# Side-chain chemistry of a nanobody against an anti-sigma factor antagonist

The site on this bacterial anti-sigma factor antagonist posed a mixed chemical problem. Its helices displayed hydrophobic side chains among polar and charged ones, so a binder had to cover the former while leaving the latter solvated or paired. All structures and outcomes described here were computed, and none was measured experimentally.

Target sequence: MTYKITEEDNISTIFLDGEIDMDKTDEVKGVIFPVIDSGKNVALNLSNVQYMDSSGISVLIESHQKALEKGTKLVIKDVSKSVLKVIMMAKLEQILNLE

Starting nanobody: QVQLVESGGGLVQAGGSLRLSCAASGRTFPFYWMGWYRQAPGKQRELVAAILRAGITYYGDFVKGRFTISRGNAKNTVYLQMNSLSVEDTAVYYCAASDDGDFLPFIKGGGGAAYWGQGTQVTVSS

Predicted starting complex, target first:
Amino acid sequence: MTYKITEEDNISTIFLDGEIDMDKTDEVKGVIFPVIDSGKNVALNLSNVQYMDSSGISVLIESHQKALEKGTKLVIKDVSKSVLKVIMMAKLEQILNLE
Amino acid sequence: QVQLVESGGGLVQAGGSLRLSCAASGRTFPFYWMGWYRQAPGKQRELVAAILRAGITYYGDFVKGRFTISRGNAKNTVYLQMNSLSVEDTAVYYCAASDDGDFLPFIKGGGGAAYWGQGTQVTVSS
């Protein structure tokens, strides 16, 4: 299964969807990490992500760290209320770039 | 064999400062994260601070800007600058590190650490 990626103004936007849990993290990493490793700025659009557990949140943290190491930016857009609640309960909004 | 060795603990008057260091031996590249926990007598361990490989920091609730975690660039060393110390900060401070992405278990309760130091005592007198 492949997530949609669009390119504009040197930003790659990756549209995630569905439920991102332990069963999906390898697939999601396989889409996100190569784009970061190519040196592009990345936006993760989460508008269609209804659920994310701690495994999914860990992917966001790893992605953010990889972008910083590459000297690029990672932005997380349109986080749902349910996913935002998980992020806020762990106080990860101080780490992640949410828009 | 990887070993974490804490230093910089000791006795300090309330309102004072201390700087703790933790150096890893047996390793030449950065851990995924390093961090500090503390444990006072009769209390549960609590998160002090953590730092990820890329320099991202995370602090326990009680820190409230008084402590700063930082990483030495060349040698798997982490520092904890502790300012405005009070008697409530008296504890054994433990360094921890891991090679993998198990950061969330660490900040929630101290899980996920592959290595722990032996601890360094910090005593704050009134």
């Amino acid at each position: 299964m492949t997530y949609k990626i669009t390119e504009e103004d040197n930003i790659s936007t990756i549209f995630l969807d569905g439920e991102i849990d332990m069963d999906k993290t390898d697939e999601v990493k396989g889409v996100i990490f190569p784009v970061i490793d190519s040196g592009k700025n990345v936006a993760l659009n989460l508008s269609n992500v209804q659920y994310m557990d701690s495994s999914g949140i860990s992917v966001l943290i790893e992605s953010h760290q990889k972008a910083l190491e590459k000297g690029t930016k990672l932005v997380i857009k349109d986080v749902s209320k349910s996913v935002l609640k998980v992020i806020m309960m762990a106080k990860l909004e101080q780490i992640l770039n949410l828009e | 064999q990887v070993q974490l060795v804490e230093s910089g603990g000791g006795l300090v008057q309330a309102g004072g400062s201390l700087r703790l260091s933790c150096a890893a031996s047996g390793r030449t590249f950065p851990f995924y994260w390093m961090g500090w926990y503390r444990q006072a007598p009769g209390k549960q361990r609590e998160l002090v601070a953590a730092i990820l490989r890329a320099g991202i920091t995370y602090y326990g609730d009680f820190v409230k800007g008084r402590f700063t975690i930082s990483r030495g660039n060349a040698k798997n060393t982490v520092y904890l600058q502790m300012n405005s110390l009070s008697v409530e900060d008296t504890a054994v401070y433990y360094c921890a590190a891991s090679d993998d992405g198990d950061f969330l278990p660490f900040i929630k309760g101290g899980g996920g650490a592959a290595y722990w130091g032996q601890g360094t005592q910090v005593t704050v007198s009134s």

Residues are numbered sequentially along each chain, without an antibody scheme. Initially, binder Leu52, Arg53, Ala54 and Ile56 in CDR2 surrounded target Gln65. Binder Tyr58 and Asp61 met target Lys91, while Leu104 in CDR3 lay against target Ser54, Ile57, Ile61 and Leu92. Each candidate was made from, and compared with, the working design, meaning the best so far.

## L52I/G101M

With L52I/G101M, the modelled interface deteriorated sharply. Binder Leu52 had rested against target Gln65, and Gly101 in CDR3 had grazed target Ser58 and Glu62. No reliable binding pose emerged. Altered branching or lost glycine flexibility could have been responsible.

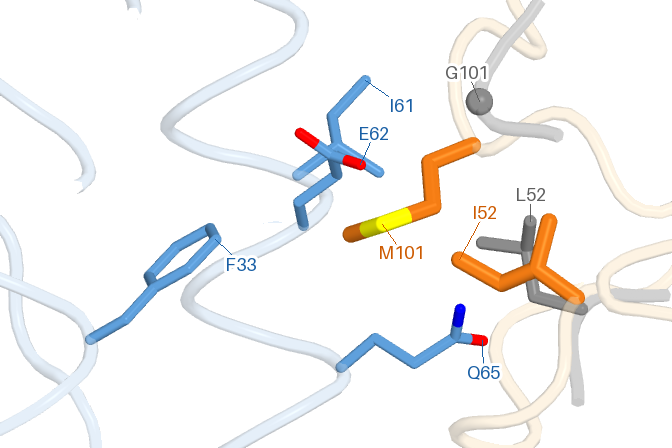
L52I/G101M is overlaid on the earlier pose near target Ile61, Glu62 and Gln65, with old side chains gray, new ones orange and target residues blue. In every panel, a dashed line is a polar contact in that particular model; the text counts only contacts that most of the models share.

## Y32W/L104I

Y32W/L104I left the modelled interface essentially unchanged and was not kept. In CDR1, tryptophan packed against target Glu62 and Gln65, which tyrosine had only brushed. Binder Ile104 traded target Ile57 for Ser58 and retained its other partners. Preserving aromatic and aliphatic character apparently made the pair tolerable.

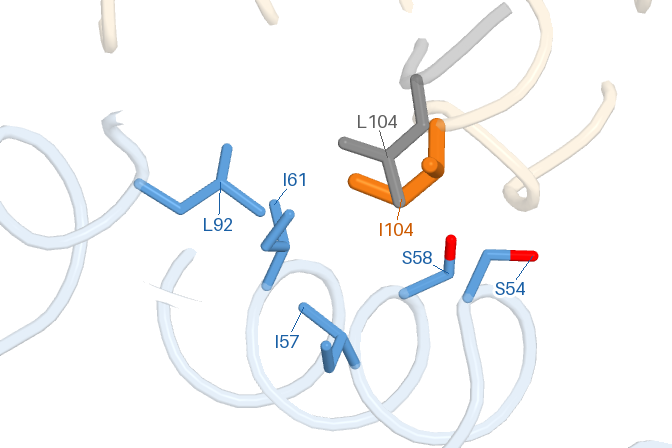
L104I is shown with target Ser54, Ile57, Ser58, Ile61 and Leu92.

## L52E/L104G

The modelled interface deteriorated greatly under L52E/L104G, and the binder could not be placed with confidence. Glutamate introduced charge where leucine had met target Gln65, while glycine removed the side chain covering target Ile57, Ile61 and Leu92. Either replacement could have cost nonpolar packing.

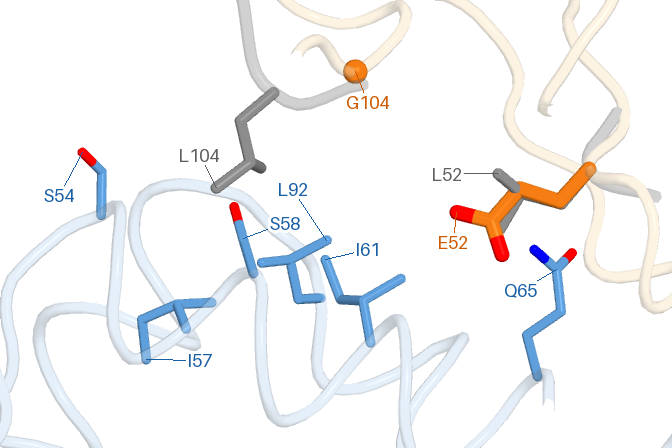
L52E/L104G is overlaid on the earlier pose near target Ile57, Ile61, Gln65 and Leu92.

## Y32L/Y58W

Y32L/Y58W caused a large deterioration of the modelled interface. Binder Tyr32 had made only glancing contacts, whereas Tyr58 had hydrogen-bonded to the target backbone at Ala90 and packed against Lys91 and Ile95. The candidate's pose was uncertain, and the two effects could not be separated.

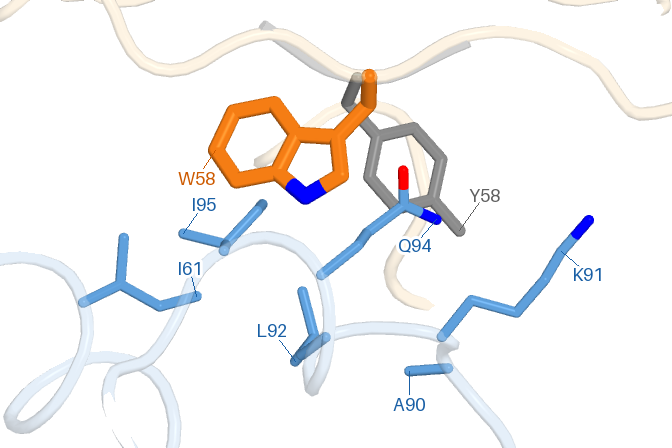
Y58W is overlaid on the earlier pose beside target Ala90, Lys91 and Ile95.

## I56F/Y58F

After I56F/Y58F, the modelled interface deteriorated severely, leaving no dependable pose. Binder Ile56 had fitted among target His64, Gln65, Leu68 and Ile95, where a rigid ring may have fitted poorly. Binder Phe58 also lacked the hydroxyl for bonding to target Ala90.

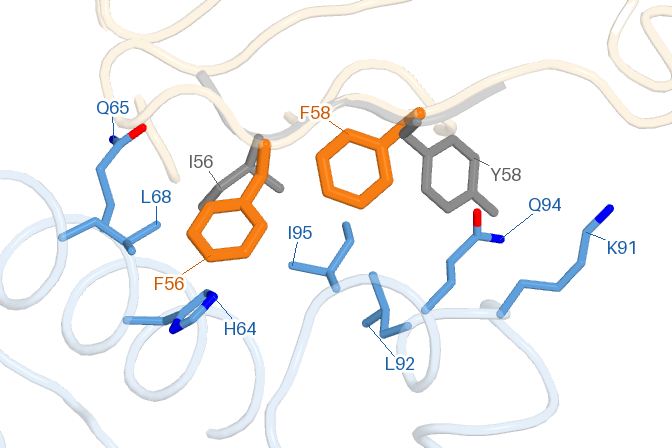
I56F/Y58F is overlaid on the earlier pose near target His64, Leu68, Lys91 and Ile95.

## P105A

With P105A, the modelled interface improved greatly, and this candidate became the working design. Neither residue at this CDR3 position touched the target consistently, so direct contacts did not explain the gain. Removing proline's backbone constraint may have let the loop settle more favorably.

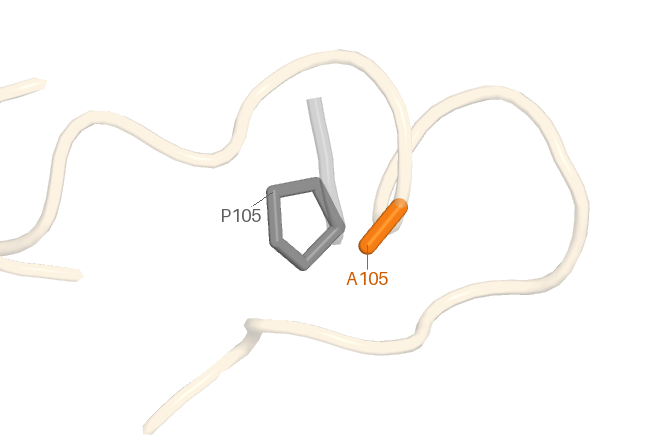
P105A is shown with no target residue close enough to draw.

## W33A/Y58W

The modelled interface deteriorated sharply with W33A/Y58W. Binder Trp58 kept the bond to target Ala90 and contact with Ile95, but no longer packed against Lys91 or Gln94. Binder Tyr59 lost its backbone hydrogen bond to target Gln94, although binder Asp102 gained a bond to target Ser58. Neither residue at binder position 33 made steady contact, but the tryptophan may have supported the loops.

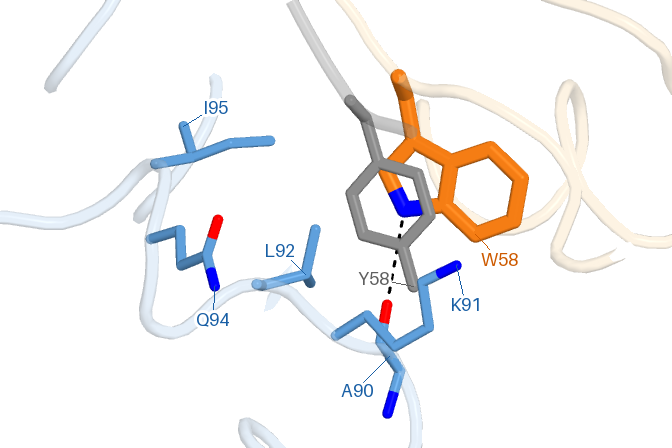
Y58W is shown with target Ala90, Lys91, Gln94 and Ile95.

## R53H/Y58N

R53H/Y58N made the modelled interface deteriorate severely, with no trustworthy pose. In the working design, Arg53 formed salt bridges with target Glu62 and Glu69, and binder Tyr58 covered target Lys91, Gln94 and Ile95. Shorter, mostly neutral histidine and nonaromatic asparagine seemed poorly equipped for those roles.

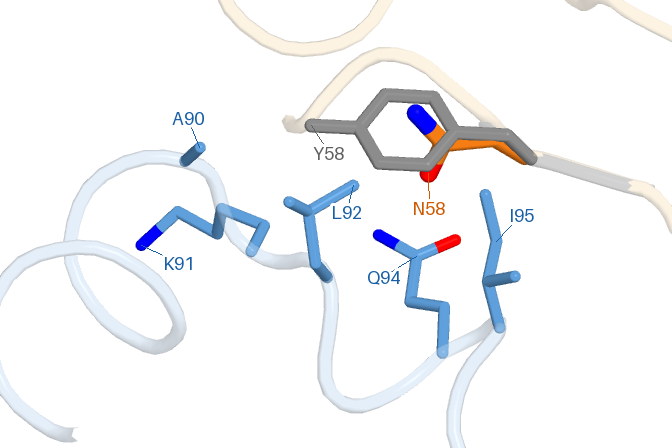
Y58N is overlaid on the earlier pose near target Lys91, Gln94 and Ile95.

## R53S

Under R53S, the modelled interface deteriorated greatly, and the binder's placement became uncertain. Serine had neither the charge nor the reach to bridge target Glu62 and Glu69, and offered less surface to Gln65. This single replacement isolated the arginine's importance.

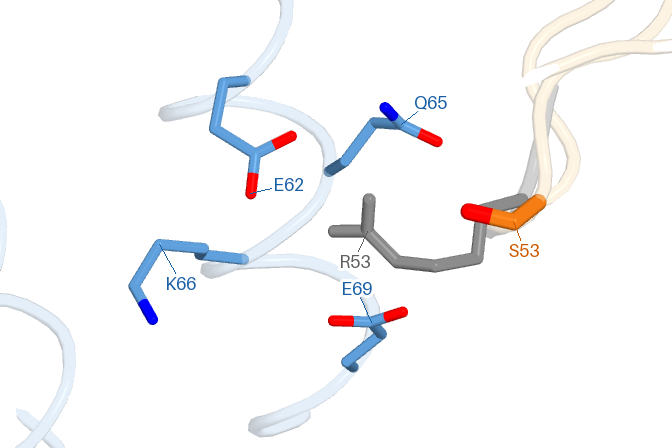
R53S is shown with target Glu62, Gln65, Lys66 and Glu69.

## I56M/T57Y

A large deterioration of the modelled interface followed I56M/T57Y. Methionine retained isoleucine's target partners, His64, Gln65, Leu68 and Ile95, while tyrosine, like threonine, only skimmed target Gln94 and Ile95. Binder Tyr32 even gained packing against target Gln65. The contacts did not account for this result.

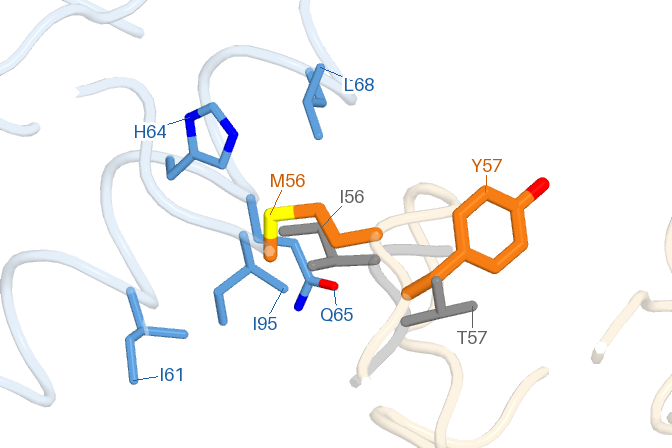
I56M/T57Y is shown with target His64, Gln65, Leu68 and Ile95.

## I56V/L104N

With I56V/L104N, the modelled interface deteriorated sharply and no convincing pose remained. Valine shortened the side chain facing target Leu68 and Ile95. Asparagine put a polar amide where leucine had met target Ile57 and Leu92. Either could have weakened hydrophobic packing.

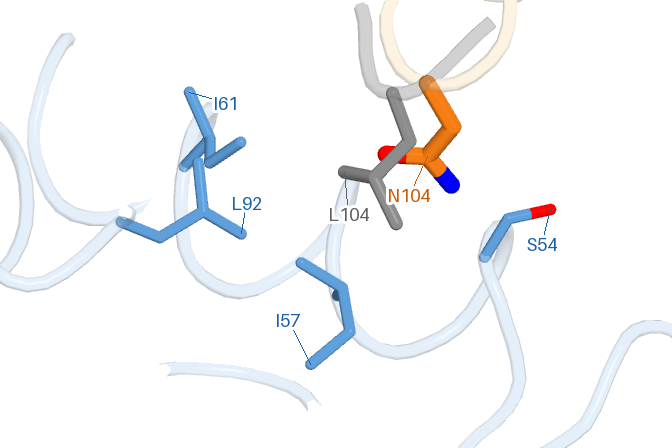
L104N is overlaid on the earlier pose near target Ser54, Ile57, Ile61 and Leu92.

## A54K

The modelled interface deteriorated severely with A54K, leaving the pose unresolved. Binder Ala54 had nestled against target Gln65, Leu68 and Glu69, with a backbone hydrogen bond to Gln65. Lysine might have paired with the glutamate, but was probably too large for this close approach.

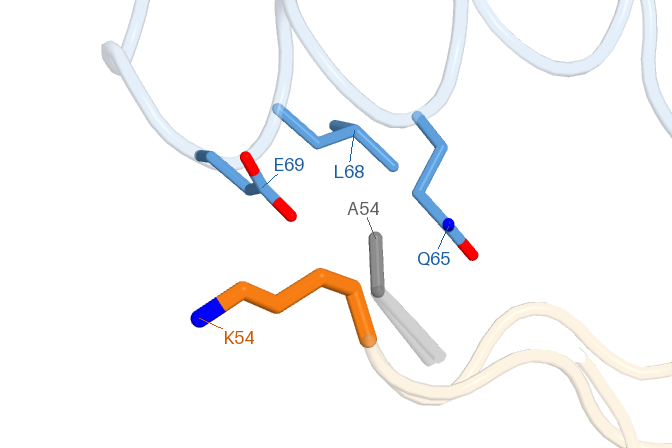
A54K is shown with target Gln65, Leu68 and Glu69.

## Y58S

Y58S produced a large deterioration in the modelled interface, without a reliable pose. Serine retained a hydroxyl but probably could not reach target Ala90, and it offered no ring to Lys91, Gln94 or Ile95. A hydroxyl alone was apparently insufficient.

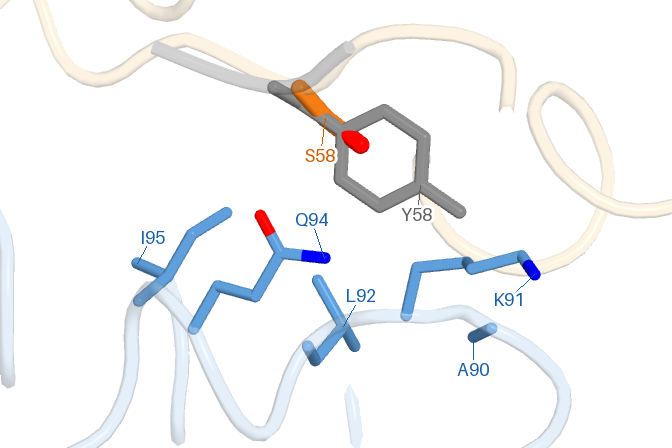
Y58S is shown with target Ala90, Lys91, Gln94 and Ile95.

## Y58W/K108L

The modelled interface improved with Y58W/K108L, and both replacements joined the working design. Binder Trp58 preserved the bond to target Ala90 and packing against Lys91 and Ile95, though not Gln94. In CDR3, Lys108 had lacked steady contacts, but Leu108 and neighboring Ile107 now packed against target Ala90. Added nonpolar burial plausibly helped, although neither replacement was tested alone. The effect of Y58W seemed to depend on its context.

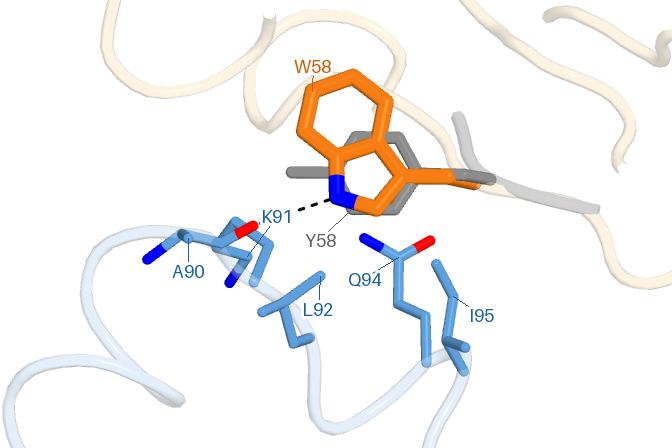
Y58W is shown beside target Ala90, Lys91, Leu92 and Ile95.

## T57P/A113S

After T57P/A113S, the modelled interface improved, and both were carried forward. Binder Pro57, like threonine, merely brushed target Gln94 and Ile95, and binder position 113 still made no steady contact. Elsewhere, binder Asp102 and Ile107 gained packing against target Ser54 and Leu92 respectively, while binder Ile56 lost its packing against target Gln65. This suggested an indirect effect on loop shape.

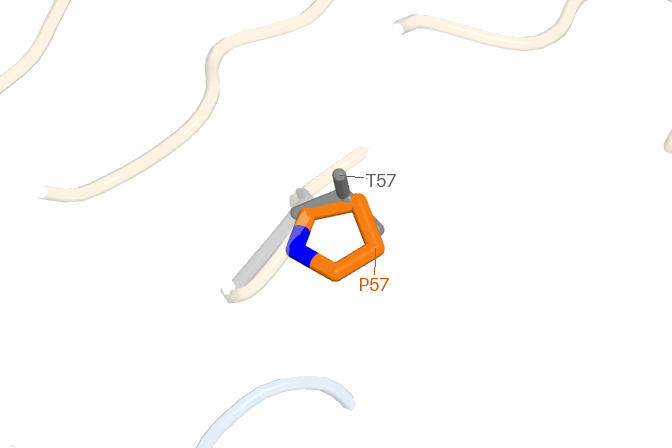
T57P is shown with no target residue near enough to draw.

## F103Y/I107R

F103Y/I107R made the modelled interface deteriorate greatly, with no credible pose. Binder Phe103 had contacted target Ile95, and binder Ile107 had covered target Ala90 and Leu92. Burying a hydroxyl or a charge against these nonpolar groups was probably costly.

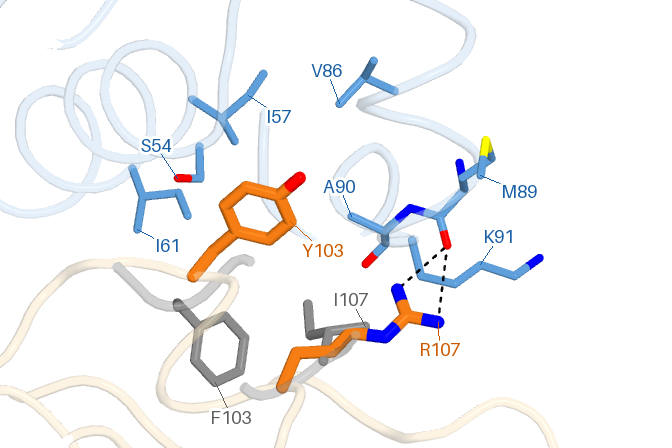
F103Y/I107R is shown with target Ile57, Ile61, Val86 and Ala90.

## L52H/R53K

With L52H/R53K, the modelled interface deteriorated sharply, and the pose was again uncertain. Histidine brought polarity where leucine had met target Gln65 and Ile95. Lysine kept the positive charge but lacked arginine's broad guanidinium group, which may have helped span target Glu62 and Glu69.

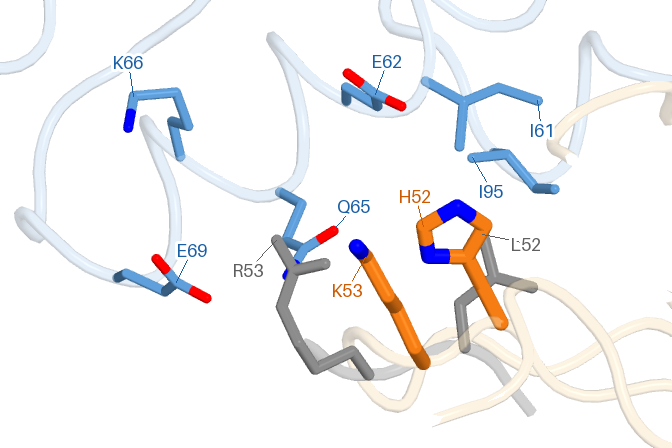
L52H/R53K is shown with target Glu62, Gln65, Glu69 and Ile95.

## Y32K

The modelled interface deteriorated severely under Y32K. A salt bridge to target Glu62 replaced tyrosine's hydrogen bond to target Gln65, but binder Arg53 lost its own bridge to that glutamate, suggesting competition. Binder Ala54 and Ile107 also lost packing against target Glu69 and Leu92 respectively. New contacts from binder Trp33, Trp58 and Asp102 did not compensate.

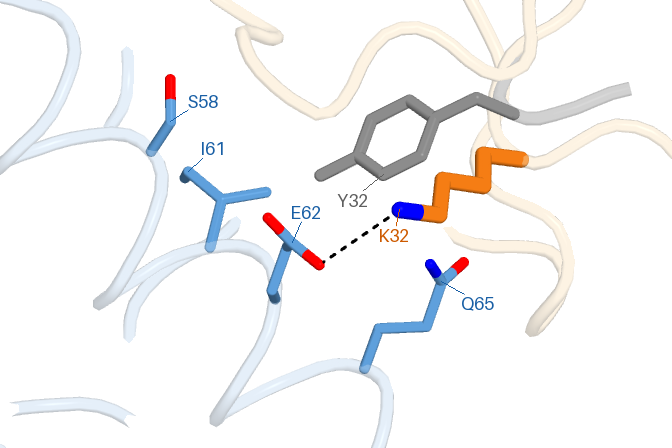
Y32K is shown with target Ser58, Ile61, Glu62 and Gln65.

## T57P/Y58W/P105A/K108L/A113S

The best design overall carried T57P/Y58W/P105A/K108L/A113S. Its modelled interface was confidently placed and had improved greatly over the start.

Final sequence: QVQLVESGGGLVQAGGSLRLSCAASGRTFPFYWMGWYRQAPGKQRELVAAILRAGIPWYGDFVKGRFTISRGNAKNTVYLQMNSLSVEDTAVYYCAASDDGDFLAFILGGGGSAYWGQGTQVTVSS

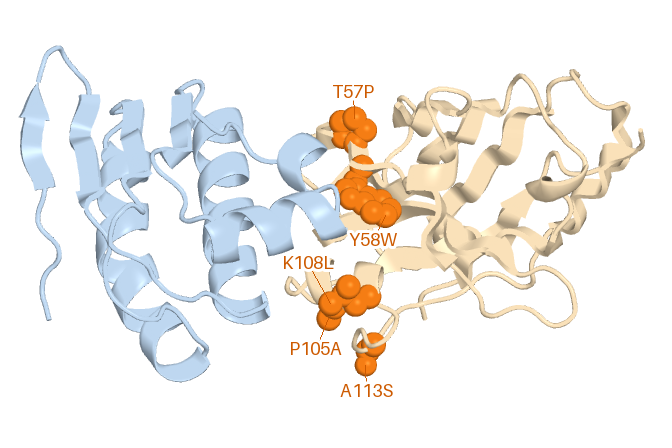
The final complex is shown with the target pale blue, the binder pale orange and side chains differing from the start as orange spheres.

## What the predictions favored

The predictions favored a CDR2 closely fitted around target Gln65, Leu68 and Ile95, using aliphatic Leu52 and Ile56, small Ala54, and Arg53 to bridge target Glu62 and Glu69. Binder position 58 suited an aromatic hydrogen-bond donor, tyrosine or in some contexts tryptophan, facing the target backbone at Ala90. Binder Tyr32, Tyr59, Asp61 and Asp102 added polar links to target Gln65, Gln94, Lys91 and Ser54 respectively.

In CDR3, the predictions favored alanine over proline at position 105, with hydrophobic residues at 103, 104 and 107 covering target Ile57, Ala90, Leu92 and Ile95. They argued against shortening binder Arg53, putting lysine at binder positions 32 or 54, and removing the ring at 58. Paired replacements also cautioned against reshaping binder Ile56 or bringing polar groups into the hydrophobic contacts.